# A minibinder for the molybdopterin synthase sulfur carrier subunit

The target was the molybdopterin synthase sulfur carrier subunit from a Chloroflexota bacterium.

Target sequence: MRIKVRGFLTVREVLGGPKELTLEMNEATIAGLLRELSIQFGESFEKMFFDPESGVVNGQVAILVNGRHHSHLPDGLNTVLKDGDDVALFPPIAGG

Starting binder: VNLSPAERRRRERLRALERAIRDGKQPREVAPNFTEEDAEEIREMIREFGAVIEEFRRNPRIDADDFARNAAHLAALIRIATEVAEARQ

A model of the two together, with the target as the first chain:
């Protein structure tokens, strides 16, 4: 299946510069997509999206699937992606 | 790494914006160098986050403490991106 991935701000830079890329995957959850992106784009992506101590997804990032924040989806990060899904990724925000 | 001068400048601007957000600094101190392409990306981001924030405010399935933390972070991002876009005008 083909997933559209859009990175904003420094996520876009970590993904190599384009506003949008298409990722070919057999099957994936949101978490699986993030793991695949870590493999393809390396430590810079991994450190941004995953907590180095626990290995779980960084609570400071935002992940939208078809315009919905992953915490609004019933299965959260375990949501199964479908062909043509749009995944928007935002960098960690440390609010003041 | 073979970045074009334009790609390198864009990377530097985005890193400066994120540093300002992370450190709680005024984004306007770094924003004057943003291009039209940067402004369009910021407008797209504001549109995306605005819809998400409204859904968070109205969706009863979200844990209230979790919503408040996420909403504050997203609102801070939207506010800063808006200030950067206004500074470019």
């Amino acid at each position: 299946m083909r997933i559209k991935v859009r990175g904003f701000l420094t996520v876009r830079e970590v993904l190599g510069g384009p506003k949008e890329l298409t990722l070919e995957m057999n099957e994936a959850t949101i978490a699986g997509l993030l793991r695949e992106l870590s493999i393809q784009f390396g430590e810079s992506f991994e450190k941004m999206f995953f907590d180095p101590e626990s290995g779980v997804v960084n609570g400071q990032v935002a992940i939208l699937v078809n315009g919905r924040h992953h915490s609004h989806l019933p299965d959260g990060l375990n949501t199964v992606l479908k062909d043509g899904d749009d995944v928007a990724l935002f960098p960690p925000i440390a609010g003041g | 790494v073979n970045l074009s001068p334009a790609e390198r400048r864009r990377r530097e601007r985005l890193r400066a914006l994120e540093r300002a957000i992370r450190d709680g600094k005024q984004p306007r101190e770094v924003a004057p160098n943003f291009t039209e392409e940067d402004a369009e990306e910021i407008r797209e981001m504001i549109r995306e986050f605005g819809a998400v924030i409204e859904e968070f405010r109205r969706n009863p399935r979200i844990d209230a403490d979790d919503f408040a933390r996420n909403a504050a972070h997203l609102a801070a991002l939207i506010r800063i991106a808006t200030e950067v876009a206004e500074a470019r005008q």

All structures and binding effects described here were predicted by computation, and none is an experimental finding.

## Around the target's Phe90 and Leu64

The first step, F49M + D66L + V84I, was predicted to improve binding and became the running best. In the binder's helix 3, Phe49 had rested against the target's Ala62 and Phe90, whereas methionine reached only Phe90. In helix 4, Leu66 met the target's His69, which the aspartate had not engaged, and position 84 stayed clear of the target. The added nonpolar contact may have helped, but no substitution was tested alone.

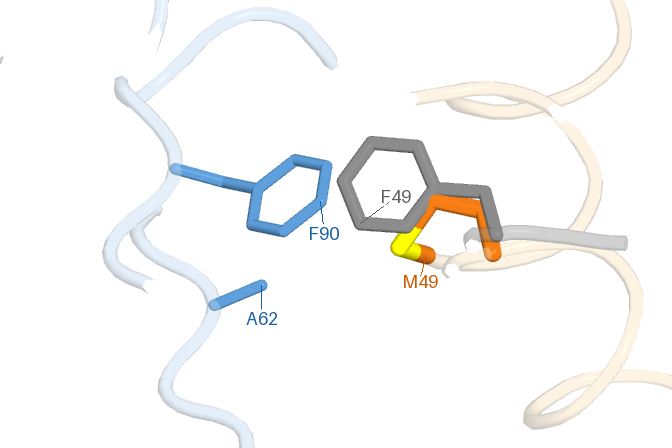
F49M near the target's Ala62 and Phe90, with the old side chain in gray, the new one in orange and target residues in blue. Only one of the repeated predictions is pictured each time, with dashes for its possible hydrogen bonds; some don't hold up in repeat predictions, and the text doesn't count them.

E37M + E48Q + V52A, all in helix 3, ranked far worse. The binder's Glu37 and Glu48 had formed salt bridges with the target's Arg12 and Arg6, while Val52 had lain against the target's Leu64 and His69. The variant could not be placed reliably on the target, so its contacts were unknown. Removing those charges while shrinking a hydrophobic side chain may have left too little to hold it in position.

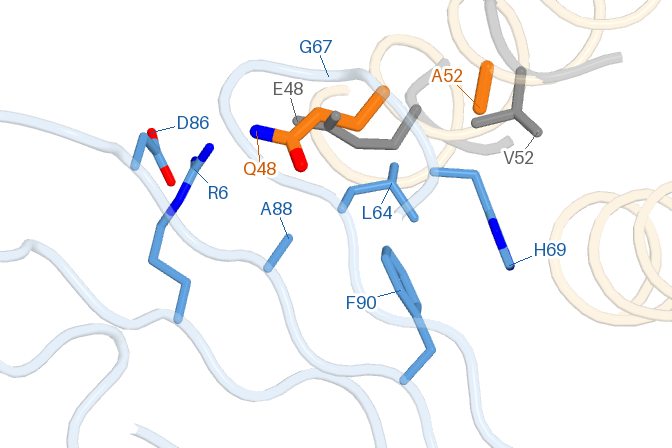
E48Q + V52A, with the target's Arg6, Leu64 and His69.

E48F + H73M ranked better and was carried forward. The binder's Phe48 gave up the salt bridge to Arg6 and instead covered the target's Phe8, Leu64, Gly67, Ala88 and Phe90. Met73, in helix 4, retained the histidine's contacts with the target's Ile93 and Ala94 and added Phe90. Burying this largely nonpolar surface plausibly outweighed the lost charge pair, although the two substitutions shared the result.

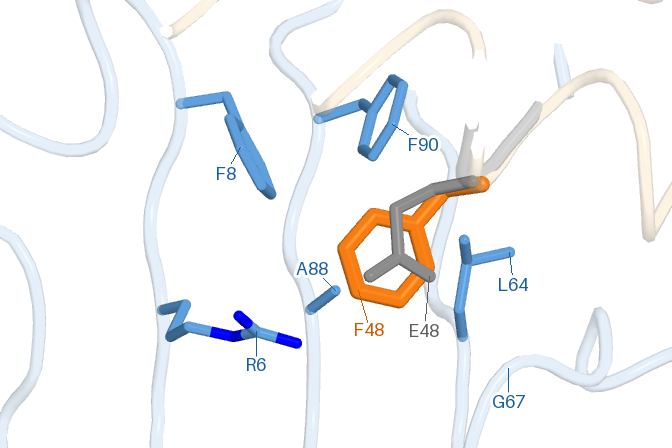
E48F among the target's Arg6, Phe8, Leu64, Ala88 and Phe90.

## The target's tail and neighbouring strands

On its own, R22A was expected to help, and it joined the running best. Arg22, in the binder's helix 1, had leaned on Ile93 in the target's C-terminal tail, while alanine only grazed Ile93 and Ala94. Elsewhere, the binder's Arg11 regained a contact with the target's Glu13, and its Glu37 lost the bridge to Arg12. A small, neutral side chain may have suited the nonpolar tail better than a long, charged one.

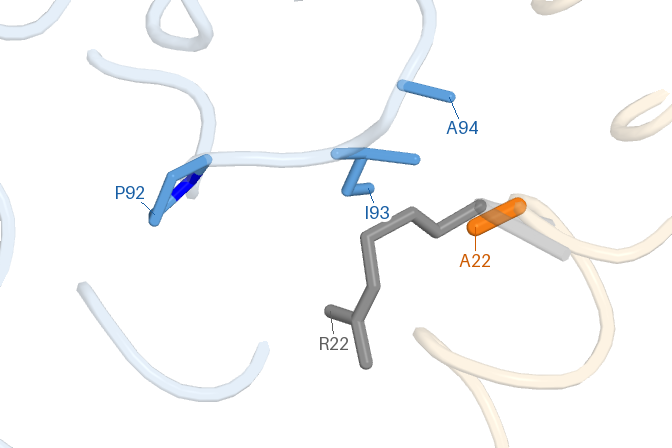
R22A beside the target's Pro92, Ile93 and Ala94.

The next step, E29A + M49F, ranked better and was kept. Position 29, in helix 2, made no lasting contact with either side chain. The restored Phe49 again spanned the target's Ala62 and Phe90, and the binder's Ala22 settled against the target's Ala94, though some contacts of the binder's Glu44, Leu66 and Met73 lapsed. Since swaps in both directions at position 49 had accompanied gains, neither residue was shown to be superior.

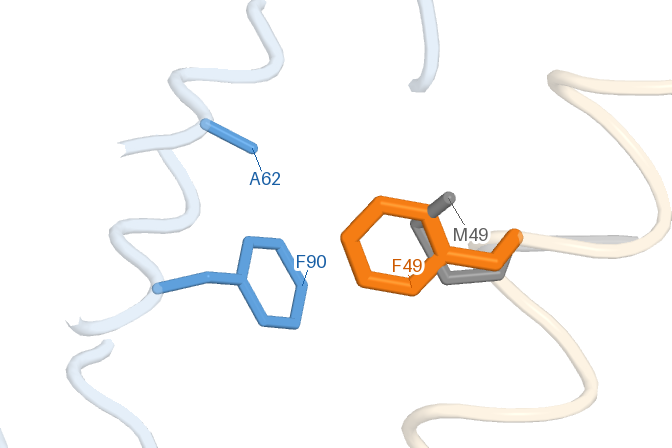
M49F next to the target's Ala62 and Phe90.

R11A + R15L + F48L was predicted to impair binding sharply. In helix 1, Ala11 lost the arginine's contact and backbone hydrogen bond with the target's Glu13, while Leu15 sat more firmly against the target's Thr10. Leu48 touched only the target's Phe8, leaving Leu64, Ala88 and Phe90 behind, and the binder's Ala22 came off the tail. Leucine was probably too small to replace the ring, but losing Arg11 could also have mattered.

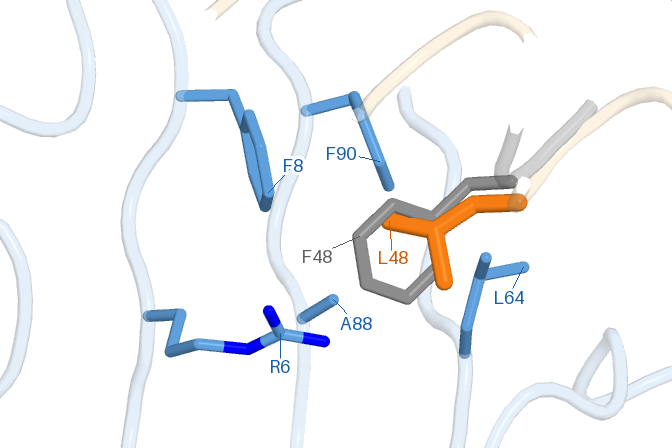
F48L with the target's Phe8, Leu64, Ala88 and Phe90.

## The binder's N-terminal end and helix 1

V1M + T35L ranked far below the running best. Both positions lay in binder loops, and neither engaged the target before or after. The binder's Ile42 lost touch with the target's Leu9, but the contacts did not explain so large a drop.

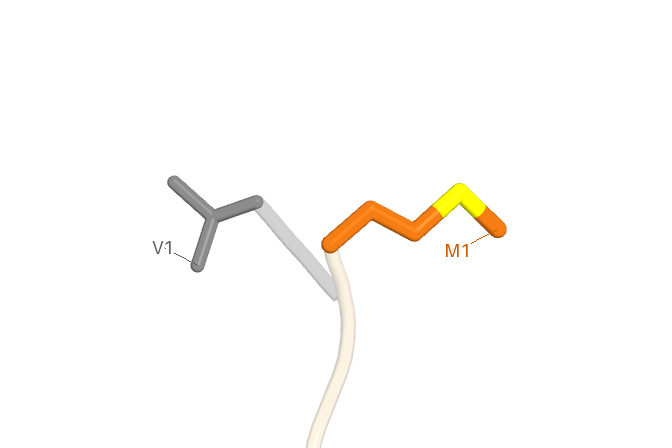
V1M, with no target residue near enough to be drawn.

The single substitution I21V was expected to hurt considerably. Valine, one carbon smaller, still touched the target's Ile93, as isoleucine had. Other helix 1 contacts disappeared, however: Arg10 with the target's Glu13, Glu18 with Leu9, and Ala22 with Ala94. A new hydrogen bond from the binder's Glu55 to the target's His72 did not compensate. Isoleucine's extra bulk may have helped seat the whole helix.

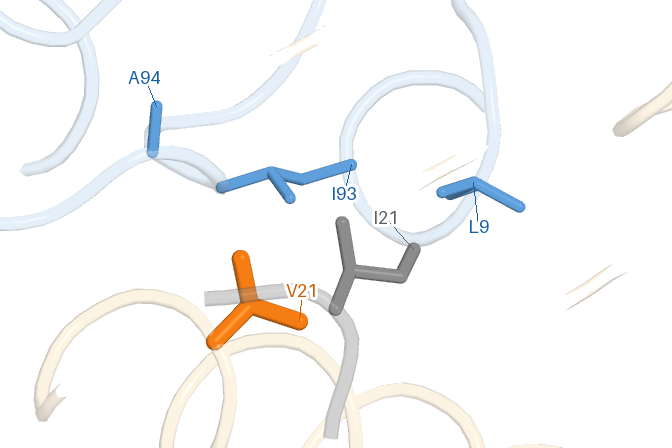
I21V near the target's Leu9, Ile93 and Ala94.

## The flanks near the target's Glu13 and Arg68

With R10K + V52L, the ranking was essentially unchanged, and the running best stood. The binder's Lys10 stayed against the target's Glu13 without the arginine's salt bridge. Leu52 added the target's Arg68 to valine's partners, Leu64 and His69, while the binder's Glu55 drew away from the target's His72. Either both conservative changes were tolerated or their effects cancelled.

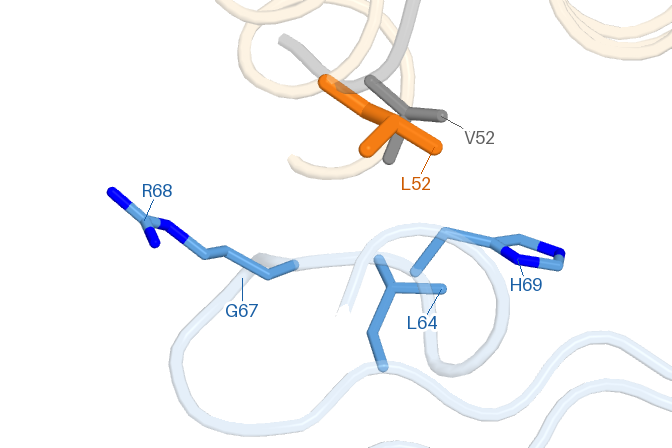
V52L beside the target's Leu64, Arg68 and His69.

V52P + E55N ranked worse. The binder's Pro52 held on to the target's Leu64 but not His69. Asn55 merely brushed the target's Gly67, Arg68 and His72, where glutamate had bridged to Arg68 and rested on His72. Proline lacks the backbone NH that a helix needs for hydrogen bonding, and asparagine is short and neutral, so either could have loosened this part of helix 3.

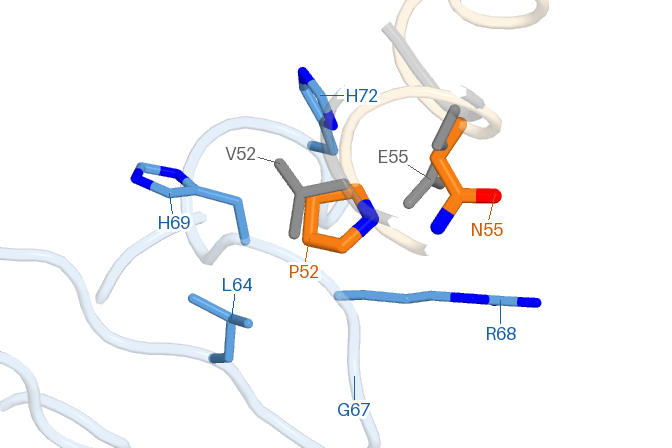
V52P + E55N facing the target's Leu64, Arg68, His69 and His72.

A large loss in binding was predicted for R10D + R11Y. Both binder arginines had engaged the target's Glu13, Arg10 through a salt bridge and Arg11 through a backbone hydrogen bond. Asp10 now put a negative charge beside that glutamate, and Tyr11 lay against the target's Thr10 instead. Repulsion was a plausible cause, consistent with the milder result when position 10 had stayed positive as lysine, though the tyrosine's share was unknown.

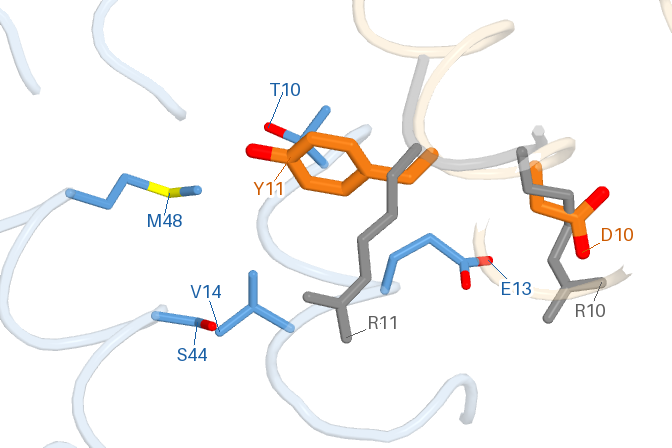
R10D + R11Y near the target's Thr10, Glu13 and Val14.

## The strand surface beneath binder position 48

A22R + F48E, which restored two starting residues, ranked much worse. The binder's Glu48 recovered its salt bridge with the target's Arg6 and touched Leu64 and Phe90, but lacked the ring's contacts with Phe8 and Ala88. Arg22 reached the target's Ile93 but not Ala94. The result agreed with the earlier gains at these positions and suggested that nonpolar fit counted for more than charge here.

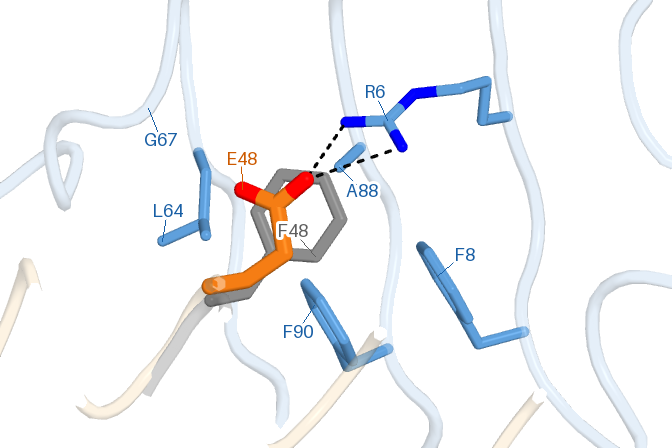
F48E with the target's Arg6, Phe8, Leu64 and Phe90.

I42A + F48L + L66V was also expected to hurt badly. Each substitution shrank a hydrophobic binder side chain. Ala42 no longer reached the target's Leu9, Leu48 kept Phe8 and Leu64 but lost Ala88 and Phe90, and Val66 gave up a faint contact with Ser71. The binder shifted on the target, and its Glu18 lost a hydrogen bond to the backbone of Thr10. The smaller residues probably underfilled the interface together.

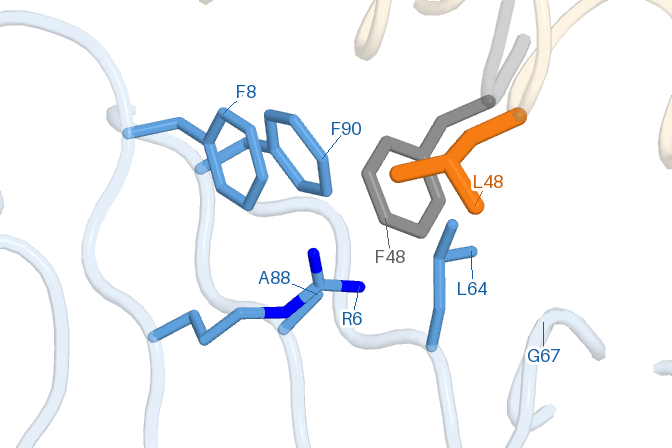
F48L among the target's Phe8, Leu64, Ala88 and Phe90.

## The target's His72 and Leu9 regions

T35L + N59D + E86R was predicted to improve binding and became the running best. In the binder's loop after helix 3, Asn59 had only skimmed the target's His72, whereas Asp59 lay against it and formed a hydrogen bond, a natural role for a carboxylate beside histidine. The binder's Glu18 also gained the target's Ile93, and Leu66 closed on Ser71. Leu35 and Arg86 stayed away from the target. Asp59 offered the most direct explanation but was not isolated, and T35L, having now appeared in both a loss and a gain, remained ambiguous.

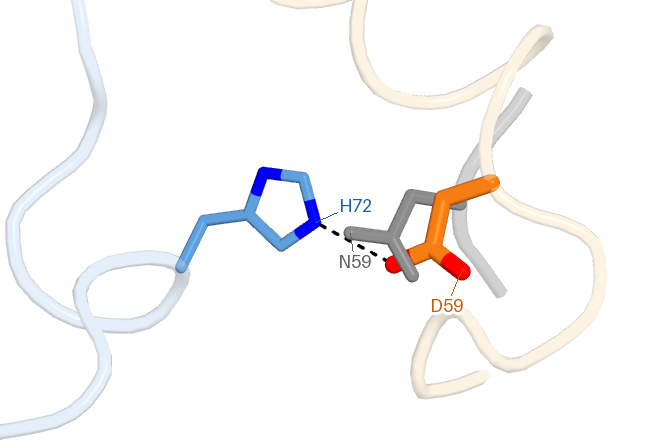
N59D next to the target's His72.

R11K + E18N + L66I ranked far worse. The binder's Glu18 had hydrogen-bonded to both the side chain and backbone of the target's Thr10 while touching Leu9, Pro91 and Ile93. The shorter Asn18 retained only Ile93. Lys11 let go of the target's Glu13, and Ile66 hardly reached Ser71. Losing the glutamate's network seemed the likeliest cause, although all three positions gave up contact.

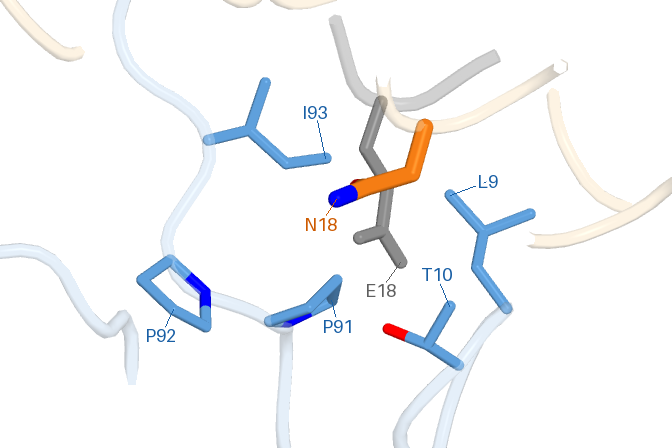
E18N near the target's Leu9, Thr10, Pro91 and Ile93.

The helix 1 substitutions L14V + R15E + L17V were predicted to impair binding strongly. Val14 kept the target's Leu9 but exchanged Glu13 for Thr10, Glu15 lost the arginine's light touch on Thr10, and Val17 moved closer to Leu9. The binder's Glu18 and Ala22 came off the target's Ile93, and Glu41 lost its salt bridge to Arg12. Valine favors helices less than leucine does, so the pair may have unsettled this segment.

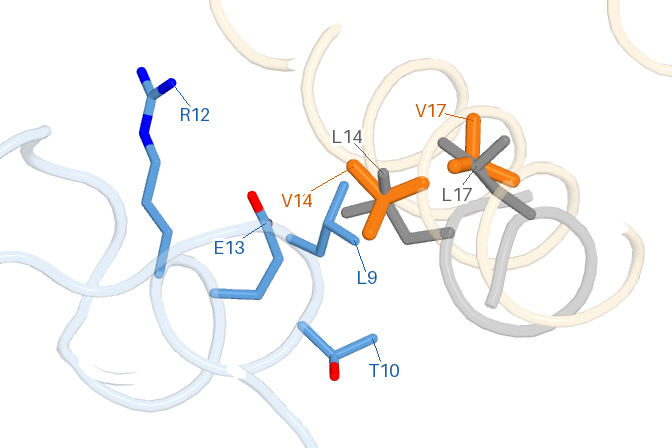
L14V + L17V beside the target's Leu9, Thr10, Arg12 and Glu13.

E44I + E55Y, in helix 3, ranked much worse than the running best. Ile44 still touched the target's Phe8 but could not form glutamate's salt bridges with Arg6 and Lys19. Tyr55 likewise stayed against the target's Arg68 and His72 without the bridge to Arg68. The binder's Ile42 and Leu66 also lost their contacts. Nonpolar bulk apparently could not replace charge pairing at these positions taken together.

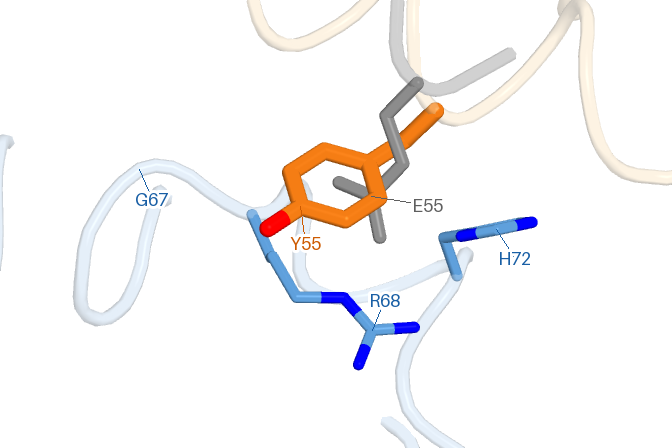
E55Y facing the target's Gly67, Arg68 and His72.

## The interface as a whole

The best design overall came from the T35L + N59D + E86R step. It ranked far better than the start, had a confidently predicted interface, and carried R22A + E29A + T35L + E48F + N59D + D66L + H73M + V84I + E86R.

Final binder: VNLSPAERRRRERLRALERAIADGKQPRAVAPNFLEEDAEEIREMIRFFGAVIEEFRRDPRIDADLFARNAAMLAALIRIATEIARARQ

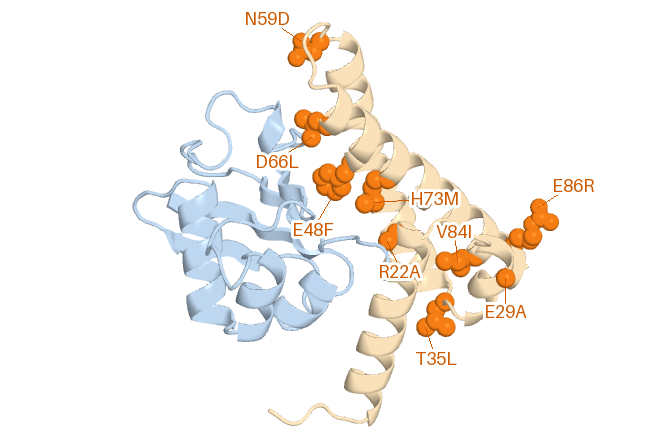
The final complex, with the target in pale blue, the binder in pale orange and side chains that differ from the start as orange spheres.

The predictions favored a hydrophobic centre on helix 3. The binder's Phe48 covered the target's Phe8, Leu64, Ala88 and Phe90, supported by Met45, Phe49 and Val52, with Ile42 against the target's Leu9. Position 49 also accommodated methionine, and position 52 leucine. Along the target's tail, the favored binder residues were a full-sized isoleucine at 21 and a small alanine at 22, both tested singly, with Met73 alongside.

Around this centre, the preferred designs matched charges and hydrogen bonds. They kept the binder's Glu18 at the target's Thr10, Glu41 at Arg12, Glu44 at Arg6 and Lys19, Glu55 at Arg68, and Asp59 at His72. Near the target's Glu13, they had a positive residue at binder position 10, arginine at 11 and leucine at 14.

The predictions argued against smaller or charged replacements for the binder's Phe48, trimming its hydrophobic contact residues, proline within helix 3, an acid facing the target's Glu13, and removing the glutamates at 18, 44 and 55. Most of these warnings came from combined substitutions, so they applied more firmly to the combinations than to any single residue.